# Shaping an antibody against a staphylococcal toxin domain

The target is a polymorphic toxin type 50 domain-containing protein from Staphylococcus xylosus. Its site spans a helix end, several strands and loops, and the C-terminal tail.

Target sequence: MNKQSQEKHRPGTNQYKDKVEKMKSTGYQPSIIDVSDTELEDVILSNHGKGDVLVTGKGSFKKTEVLDFGKVIGKSYVNGEYVETKFGKVHYSKTGTHVVPFIYG

Starting antibody Fv: VH: EVQLVQSGAEVKKPGESLRISCKGSGYTFTSYYITWVRQMPGKGLEWMGRIYPDDSDTNYSPSFQGHVTISADKSISTAYLQWSSLKASDTAMYYCARQNRYGSFAMSYWGQGTLVTVSS VL: DIQMTQSPSSLSASVGDRVTITCRASQSIGRFLNWYQQKPGKAPKLLIYAASTLQSGVPSRFSGSGSGTDFTLTISSLQPEDFATYYCQQTQNEDVLTFGQGTKVEIK

Modelled complex:
């Protein structure tokens, strides 16, 4: 897991506080992960490549993968309130992996 | 109430410049993408590109890259679509839409459209 | 490039008919597909997102299904106000979207 990126979604950390400040102009708040890194890693190791792929970028590919974690892992900020979800968008990078709560919506 | 209000219809000659506008209200303008869609007479919808007004990050369809400019002024909640030199083939209806930056990235609110007519 | 192909290009149907429109992606796009309705002279309107979820305010006679490459929009009992053109749209790439070419539904 990329600890720096993951802690942006854990209230009480400096990374979370920085993200709240950076998102202030957008009207959003950071999503919140409510389960341990170990719980996330176990599901990722068992299920990577089996989820829905999202692509970003203009012809160079950054791919993320939406996995079903089988239980509520956190909540995402949608239309002014937090909504619980079992889905997580997995960001794979050279420096590690992190998970952001995801809502198909 | 979420609204996107576009500037009025335009009649232009080839070679002229044009900027049309899309003003958002009833929501936080910097929370969403603004997307532009072309519809030529009697034809389907074509995605042209989008802008994130908060930081002006802009992506274009390959078909429109270099042919139009998308910009925004977040201080007045307005996005723009601009041509430096119009062609007769630019005759179309142009829509702006608010696109979600999450989930399925749906375009849930649309402007009324701006008809651009370019004739020699 | 992700290409979206709709079938048929047009159809004629009577009020009360069950209407089915298909959309095929050139590669798997998961559930990242939306459906829009456009009536003549009007802006498009979102009907369905994430392949199968009805947008708020859309009548329950509309439904969507599919994932991967093959998707279907169904109108269970066609109403007079449903004569329109329908477009699918892939959103697997959040930075470059693609519409299908459209399916025109006309009164028989």
């Amino acid at each position: 897991m990329n600890k720096q990126s993951q802690e942006k979604h854990r209230p009480g950390t400096n990374q979370y506080k920085d993200k709240v400040e950076k998102m202030k102009s957008t009207g959003y708040q950071p999503s919140i992960i409510d389960v341990s890194d170990t719980e996330l890693e176990d599901v990722i190791l068992s299920n990577h490549g089996k989820g829905d792929v999202l692509v970003t970028g203009k012809g160079s590919f950054k791919k993320t993968e939406v996995l079903d974690f089988g239980k509520v892992i956190g909540k995402s900020y949608v239309n002014g309130e937090y909504v619980e979800t079992k889905f997580g968008k997995v960001h794979y990078s050279k420096t590690g992996t992190h998970v952001v709560p995801f809502i198909y919506g | 109430e979420v609204q996107l209000v576009q500037s009025g219809a335009e009649v232009k000659k080839p070679g002229e410049s044009l900027r049309i506008s899309c003003k958002g209200s009833g929501y936080t303008f910097t929370s969403y993408y603004i997307t532009w869609v072309r519809q030529m007479p009697g034809k389907g919808l074509e995605w042209m590109g989008r802008i994130y007004p908060d930081d002006s990050d802009t992506n274009y369809s390959p078909s429109f890259q270099g042919h139009v400019t998308i910009s925004a002024d977040k201080s007045i909640s307005t996005a723009y679509l601009q041509w430096s030199s119009l062609k007769a083939s630019d005759t179309a209806m142009y829509y702006c839409a608010r696109q979600n930056r999450y989930g399925s990235f749906a375009m849930s609110y649309w402007g009324q459209g701006t008809l651009v007519t370019v004739s020699s | 490039d992700i290409q979206m192909t709709q079938s048929p290009s047009s159809l004629s149907a009577s009020v009360g008919d069950r209407v089915t429109i298909t959309c095929r992606a050139s590669q798997s796009i998961g559930r990242f597909l939306n459906w829009y309705q456009q009536k003549p002279g009007k802006a498009p309107k979102l009907l369905i997102y994430a392949a199968s979820t009805l947008q708020s305010g859309v009548p329950s006679r509309f439904s969507g299904s599919g994932s991967g490459t093959d998707f279907t929009l169904t109108i269970s009992s066609l109403q007079p106000e449903d004569f329109a053109t329908y477009y699918c749209q892939q959103t697997q790439n959040e930075d470059v979207l693609t519409f299908g070419q459209g399916t025109k539904v006309e009164i028989k």

Every structure and outcome here comes from computer prediction, with nothing measured at the bench. Numbering runs sequentially along each chain, not by an antibody scheme. Binder residues are marked heavy or light, and unmarked ones belong to the target.

Initially, heavy CDR-H1 meets target S25, T26 and Y28, heavy CDR-H3 reaches L54 and G105, and the light chain covers D52 to G57 and Y104. Each candidate is made from, and compared with, the best design so far, called the parent.

## The CDR3 loops and their neighbours

Is it correct that heavy G103K/F105E outperforms the parent?

Prediction: no, it underperforms badly. In the parent, heavy G103 skims the target's tail and heavy F105 rests on L54. The candidate cannot be placed reliably, so its contacts are unknown. Introducing two charges beside largely nonpolar surface may be the cost.

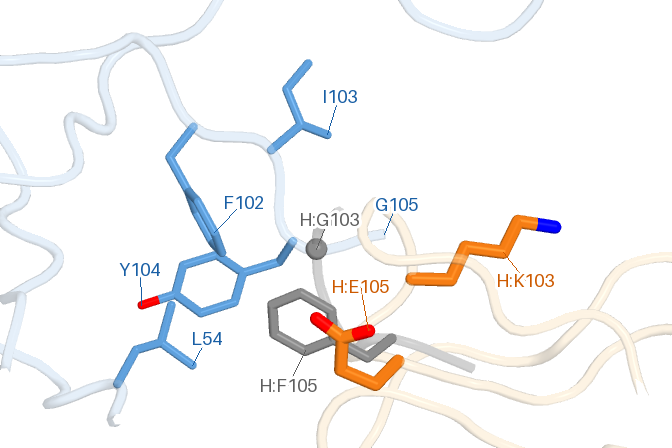
Heavy G103K/F105E overlaid on the parent's pose near target L54 and F102 to G105, with old side chains gray, new ones orange and target residues blue. The close-ups each come from a single predicted structure, whose polar contacts are dashed; only those that persist from model to model count as bonds in the text.

Does heavy S31L/T58L with light D95T gain or lose affinity?

Prediction: it loses affinity, and its placement is uncertain. Heavy S31 hydrogen-bonds to T26 and Y28, heavy T58 to K58 through its backbone, and light D95 to T56 and G57. Leucine cannot replace serine's hydroxyl, and threonine lacks aspartate's charge, so weakened polar contacts are a plausible cause.

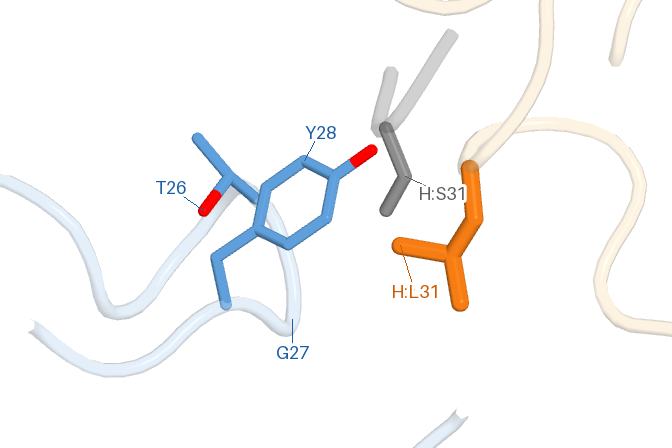
Heavy S31L beside target T26, G27 and Y28.

How does binding shift, if at all, with heavy T58Q and light Q92Y/V96S?

Prediction: sharply downward, with no dependable model of the complex. In the parent, light Q92 hydrogen-bonds to the backbones of V53 and V55, light V96 brushes G57, and heavy T58 meets K58. A bulky tyrosine might disturb the pairing with that target strand, though no edit is tested alone.

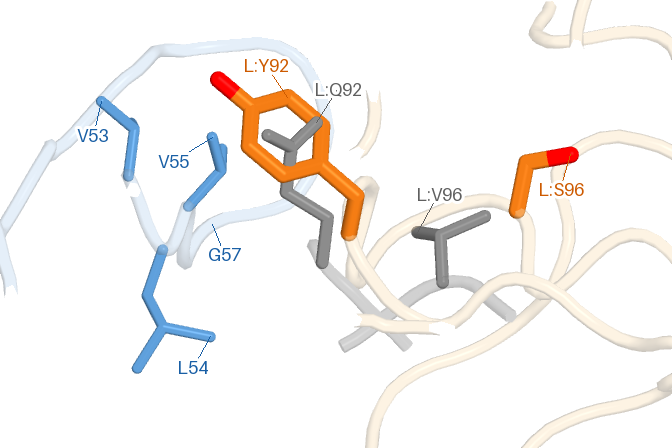
Light Q92Y/V96S overlaid on the parent's pose, with target V53, L54, V55 and G57.

Does light Y49N/E94Y sacrifice binding strength?

Prediction: yes, a great deal, and the arrangement again becomes unclear. Light Y49, a framework residue, lies against G105, while light E94 pairs backbones with V55 and touches T56. Asparagine offers the tail less surface, and tyrosine may fit poorly beside the strand.

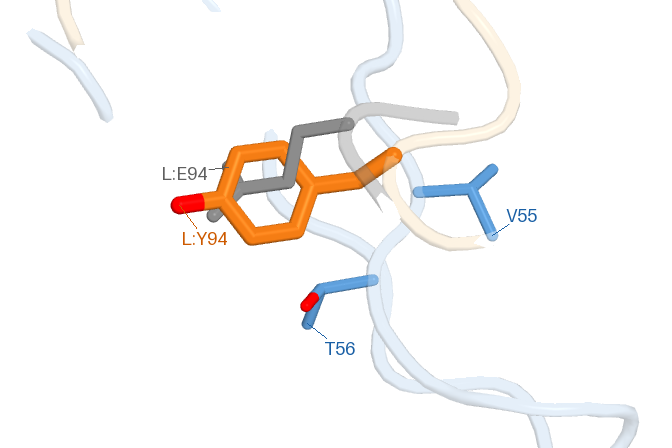
Light E94Y overlaid on the parent's pose, beside target V55 and T56.

What is the net effect of heavy T28I/T30L/S31G?

Prediction: a net gain. Heavy I28 settles against T26, which threonine only grazed. Heavy L30 trades a hydrogen bond to S25 for nonpolar contact. Heavy G31 gives up serine's bond to T26 but keeps the backbone bond to Y28, whose ring now also meets heavy Y102. Removing a side chain may let the loop sit more comfortably. This candidate becomes the parent.

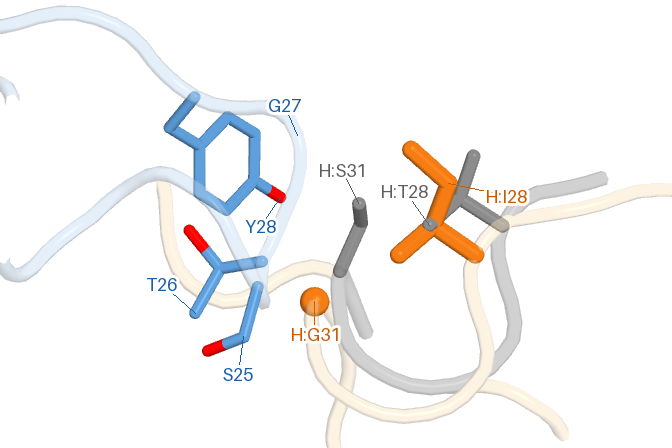
Heavy S31G and T28I beside target S25 to Y28.

Is it fair to say that heavy R101G/G103E/F105Y beats the parent?

Prediction: no, it underperforms. Heavy E103 forms a salt bridge with K89, and heavy Y105 exchanges contact with L54 for a backbone bond to G105. However, heavy G101 leaves Y28, heavy S104 loses its backbone pairing with Y104, and heavy T58 and N59 release K58. The new bonds apparently do not repay these losses.

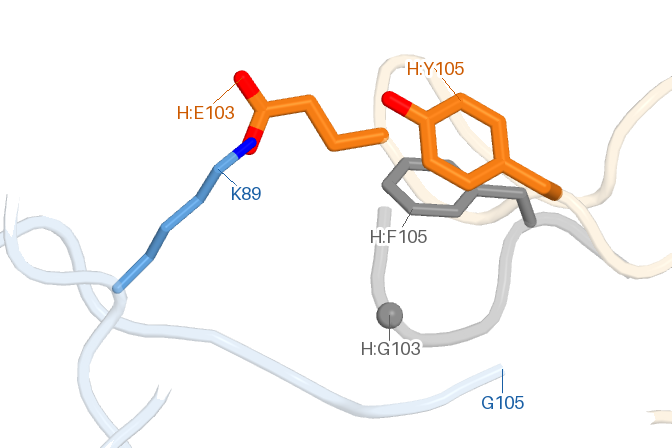
Heavy G103E/F105Y with target K89 and G105, the parent overlaid on the candidate's pose.

Is affinity gained or lost with heavy Q99N and light T53I?

Prediction: it is gained. Heavy position 99 makes no lasting target contact before or after, and light I53 only just reaches Y104. Elsewhere, light F32 meets D52, and light E94 touches L54 and forms a salt bridge with K89, while light N93 leaves V55. The direct contacts explain little, so the benefit may be indirect. Both edits carry forward.

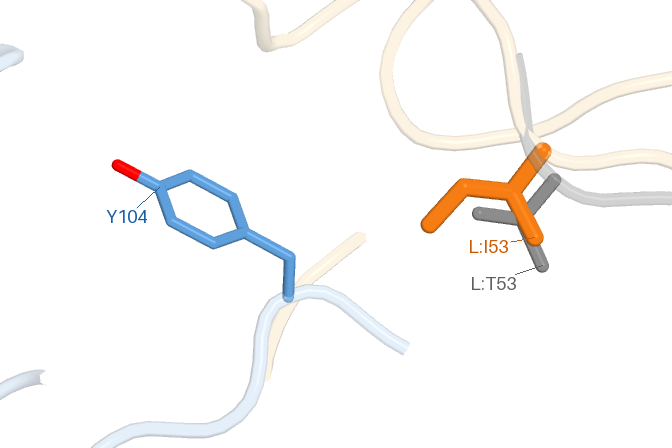
Light T53I near target Y104.

## The heavy chain around target S25 to Y28

Which way does binding move with heavy L30K/Y32R/R101P?

Prediction: steeply downward. Heavy K30 adds a hydrogen bond to S25, heavy R32 bonds to Y28, and heavy P101 touches N79, where arginine lay against Y28. Meanwhile, the hydrogen bonds from heavy D54 to S25 and light D95 to T56 disappear. New contacts at the edited positions seem to come at the expense of established ones.

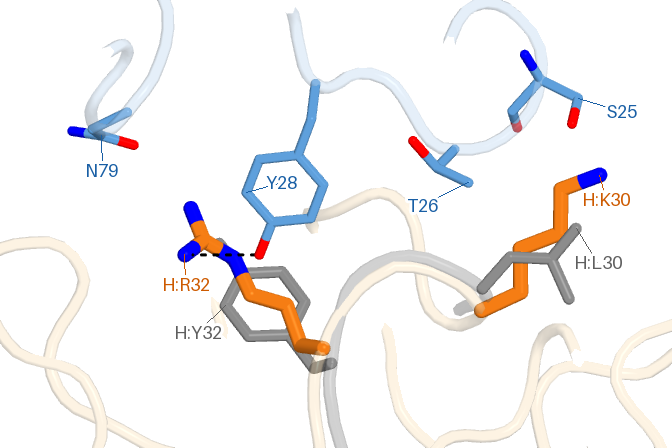
Heavy L30K/Y32R with target S25, T26, Y28 and N79.

Is strength sacrificed by heavy I28L/G31I with light R31I?

Prediction: yes, severely, and no trustworthy placement emerges. In the parent, heavy I28 touches T26, heavy G31 bonds to Y28, and light R31 lies on Y104 while pairing its charge with D52. Isoleucine cannot form that salt bridge, and in place of glycine it may constrain the heavy loop.

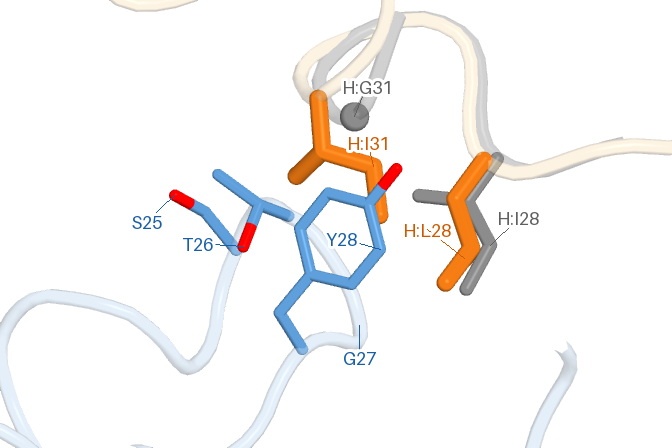
Heavy I28L/G31I overlaid on the parent's pose, beside target S25 to Y28.

What does heavy G31A/Y102L do to binding overall?

Prediction: a large net loss. Heavy A31 touches T26 and Y28 but lacks glycine's backbone bond. Heavy L102 abandons the tyrosine's contact with Y28 and merely grazes G105. Both of these holds on Y28 go together, so either edit could be responsible.

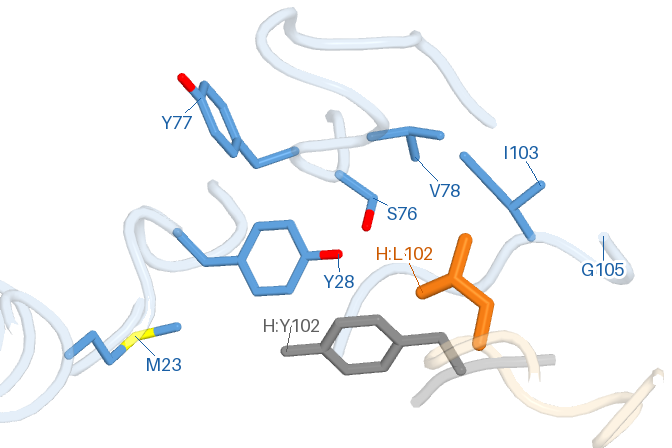
Heavy Y102L among target residues including Y28, V78, I103 and G105.

Would it be correct to rank heavy G31R/Y52R above the parent?

Prediction: no, it falls below. Heavy R31 keeps the backbone bond to Y28, lies against that residue and adds a bond to G27. Heavy R52 loses the tyrosine's faint touch on T26 and Y28. Heavy I28 also leaves T26, and heavy D54 loses its bond to S25. Arginine can evidently be accommodated at heavy 31, but perhaps only by displacing its neighbours.

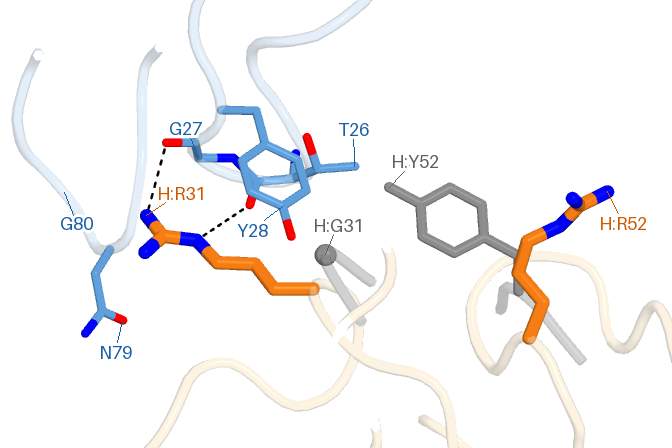
Heavy G31R/Y52R near target T26, G27, Y28, N79 and G80.

Does heavy L30F/Y52F raise or lower affinity?

Prediction: it lowers affinity greatly. Heavy F30 sits on T26 instead of S25, and heavy F52 makes no sustained contact. Heavy D54 loses both S25 and T26, suggesting that the new ring at heavy 30 may crowd it out.

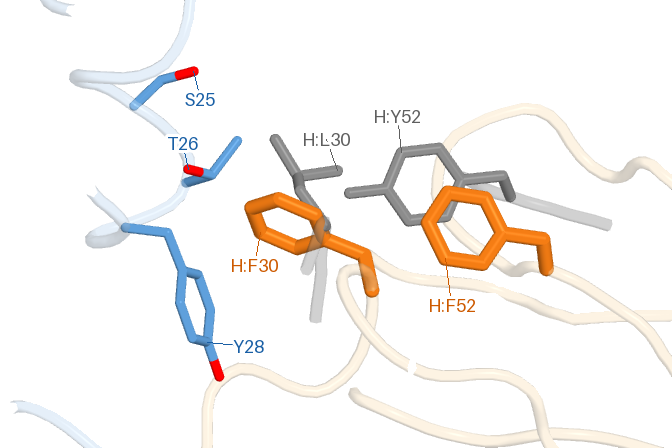
Heavy L30F/Y52F with target S25, T26 and Y28.

How does binding respond to heavy I28T/L30T/M107I?

Prediction: it hardly shifts, so the parent stays. Heavy T28 again only skims the helix end, heavy T30 recovers its hydrogen bond to S25, and heavy 107 stays clear of the target. Undoing these two earlier edits costs little, which points to heavy S31G as the source of that earlier gain, unless heavy M107I is compensating.

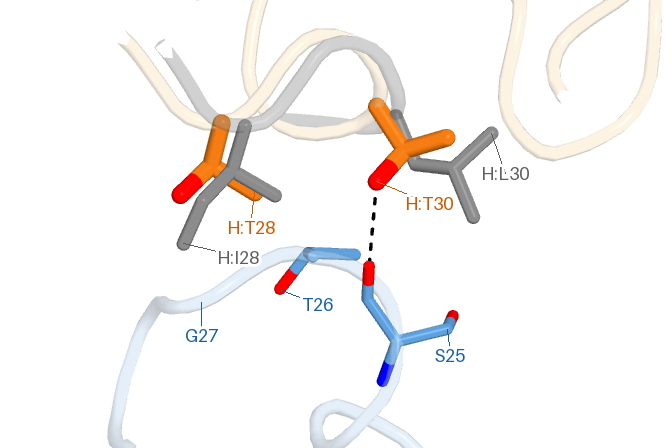
Heavy I28T/L30T beside target S25, T26 and G27.

## The target's tail and nearby surfaces

Does heavy Y52N/A106L give up binding strength?

Prediction: no, strength improves. Heavy N52 drops the tyrosine's marginal contacts with T26 and Y28. Heavy L106 reaches the terminal G105, which alanine did not, and heavy Y102 gains contact with V78. Leucine plausibly fills space beside the tail, although the two edits cannot be separated. This candidate becomes the parent.

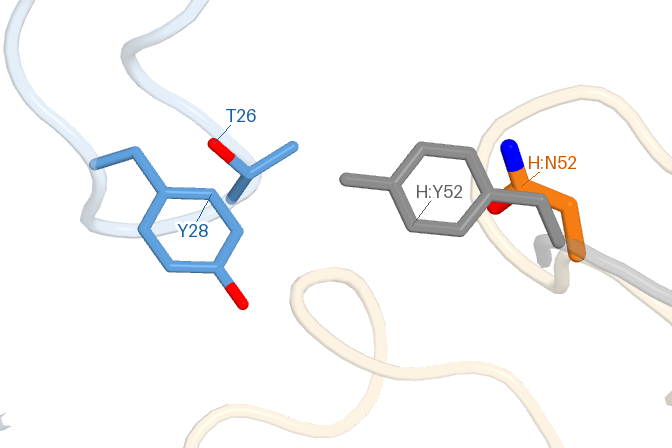
Heavy Y52N near target T26 and Y28.

What is the net result of light G30Q/R31M?

Prediction: a large net loss. Light Q30 reaches E65 and hydrogen-bonds to V66, where glycine just brushed D52. Light M31 loses arginine's salt bridge to D52 and hydrogen bond to Y104, keeping only a faint touch on the latter. The binder shifts, and heavy S104 loses its bonds to Y104. Both uncharged replacements of light R31 accompany large predicted losses, suggesting that the arginine anchors this region.

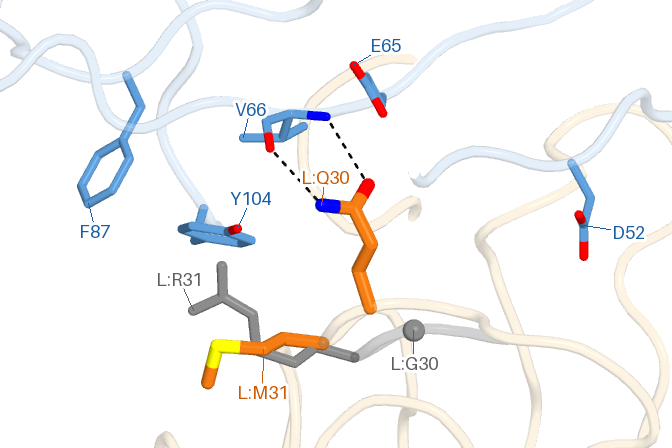
Light G30Q/R31M with target D52, E65, V66, F87 and Y104.

## The whole interface

The best design carries heavy T28I/T30L/S31G/Y52N/Q99N/A106L and light T53I. It is predicted to bind far better than the starting antibody, with a confidently modelled interface.

Final sequence: VH: EVQLVQSGAEVKKPGESLRISCKGSGYIFLGYYITWVRQMPGKGLEWMGRINPDDSDTNYSPSFQGHVTISADKSISTAYLQWSSLKASDTAMYYCARNNRYGSFLMSYWGQGTLVTVSS VL: DIQMTQSPSSLSASVGDRVTITCRASQSIGRFLNWYQQKPGKAPKLLIYAASILQSGVPSRFSGSGSGTDFTLTISSLQPEDFATYYCQQTQNEDVLTFGQGTKVEIK

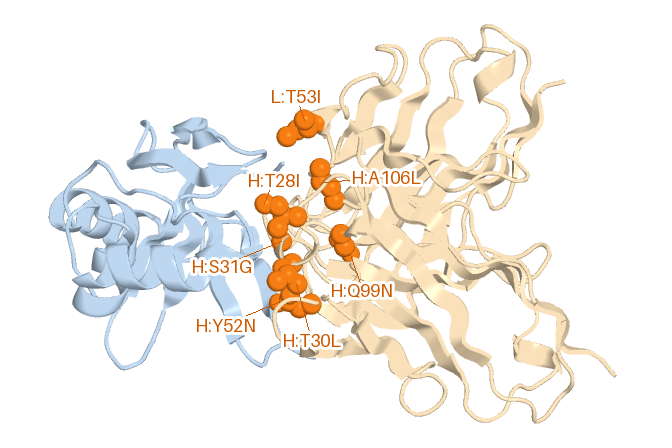
The final complex, with the target pale blue, the binder pale orange and side chains that differ from the start as orange spheres.

What does this target want? Because the edits come in groups, each preference is an inference. At target S25 to Y28, the predictions favor glycine at heavy 31, bonding through its backbone, with heavy R101 and the aromatic Y102 against Y28. Heavy D54 should keep its hydrogen bond to S25. Heavy 28 and 30 appear to accept either threonines or the isoleucine and leucine pair.

At the tail and D52, the predictions favor positively charged light R31, aromatic light F32 and Y49, hydrogen bonding from heavy S104, and leucine at heavy 106, paired with asparagine at heavy 52. Along V53 to G57, they favor retaining the polar run from light Q92 to D95, which bonds to the target's backbone.

They disfavor replacing heavy G31, putting lysine or phenylalanine at heavy 30, charging heavy 103, placing tyrosine at light 92 or 94, and removing the charge at light 31. Above all, they disfavor new contacts that cost established hydrogen bonds elsewhere.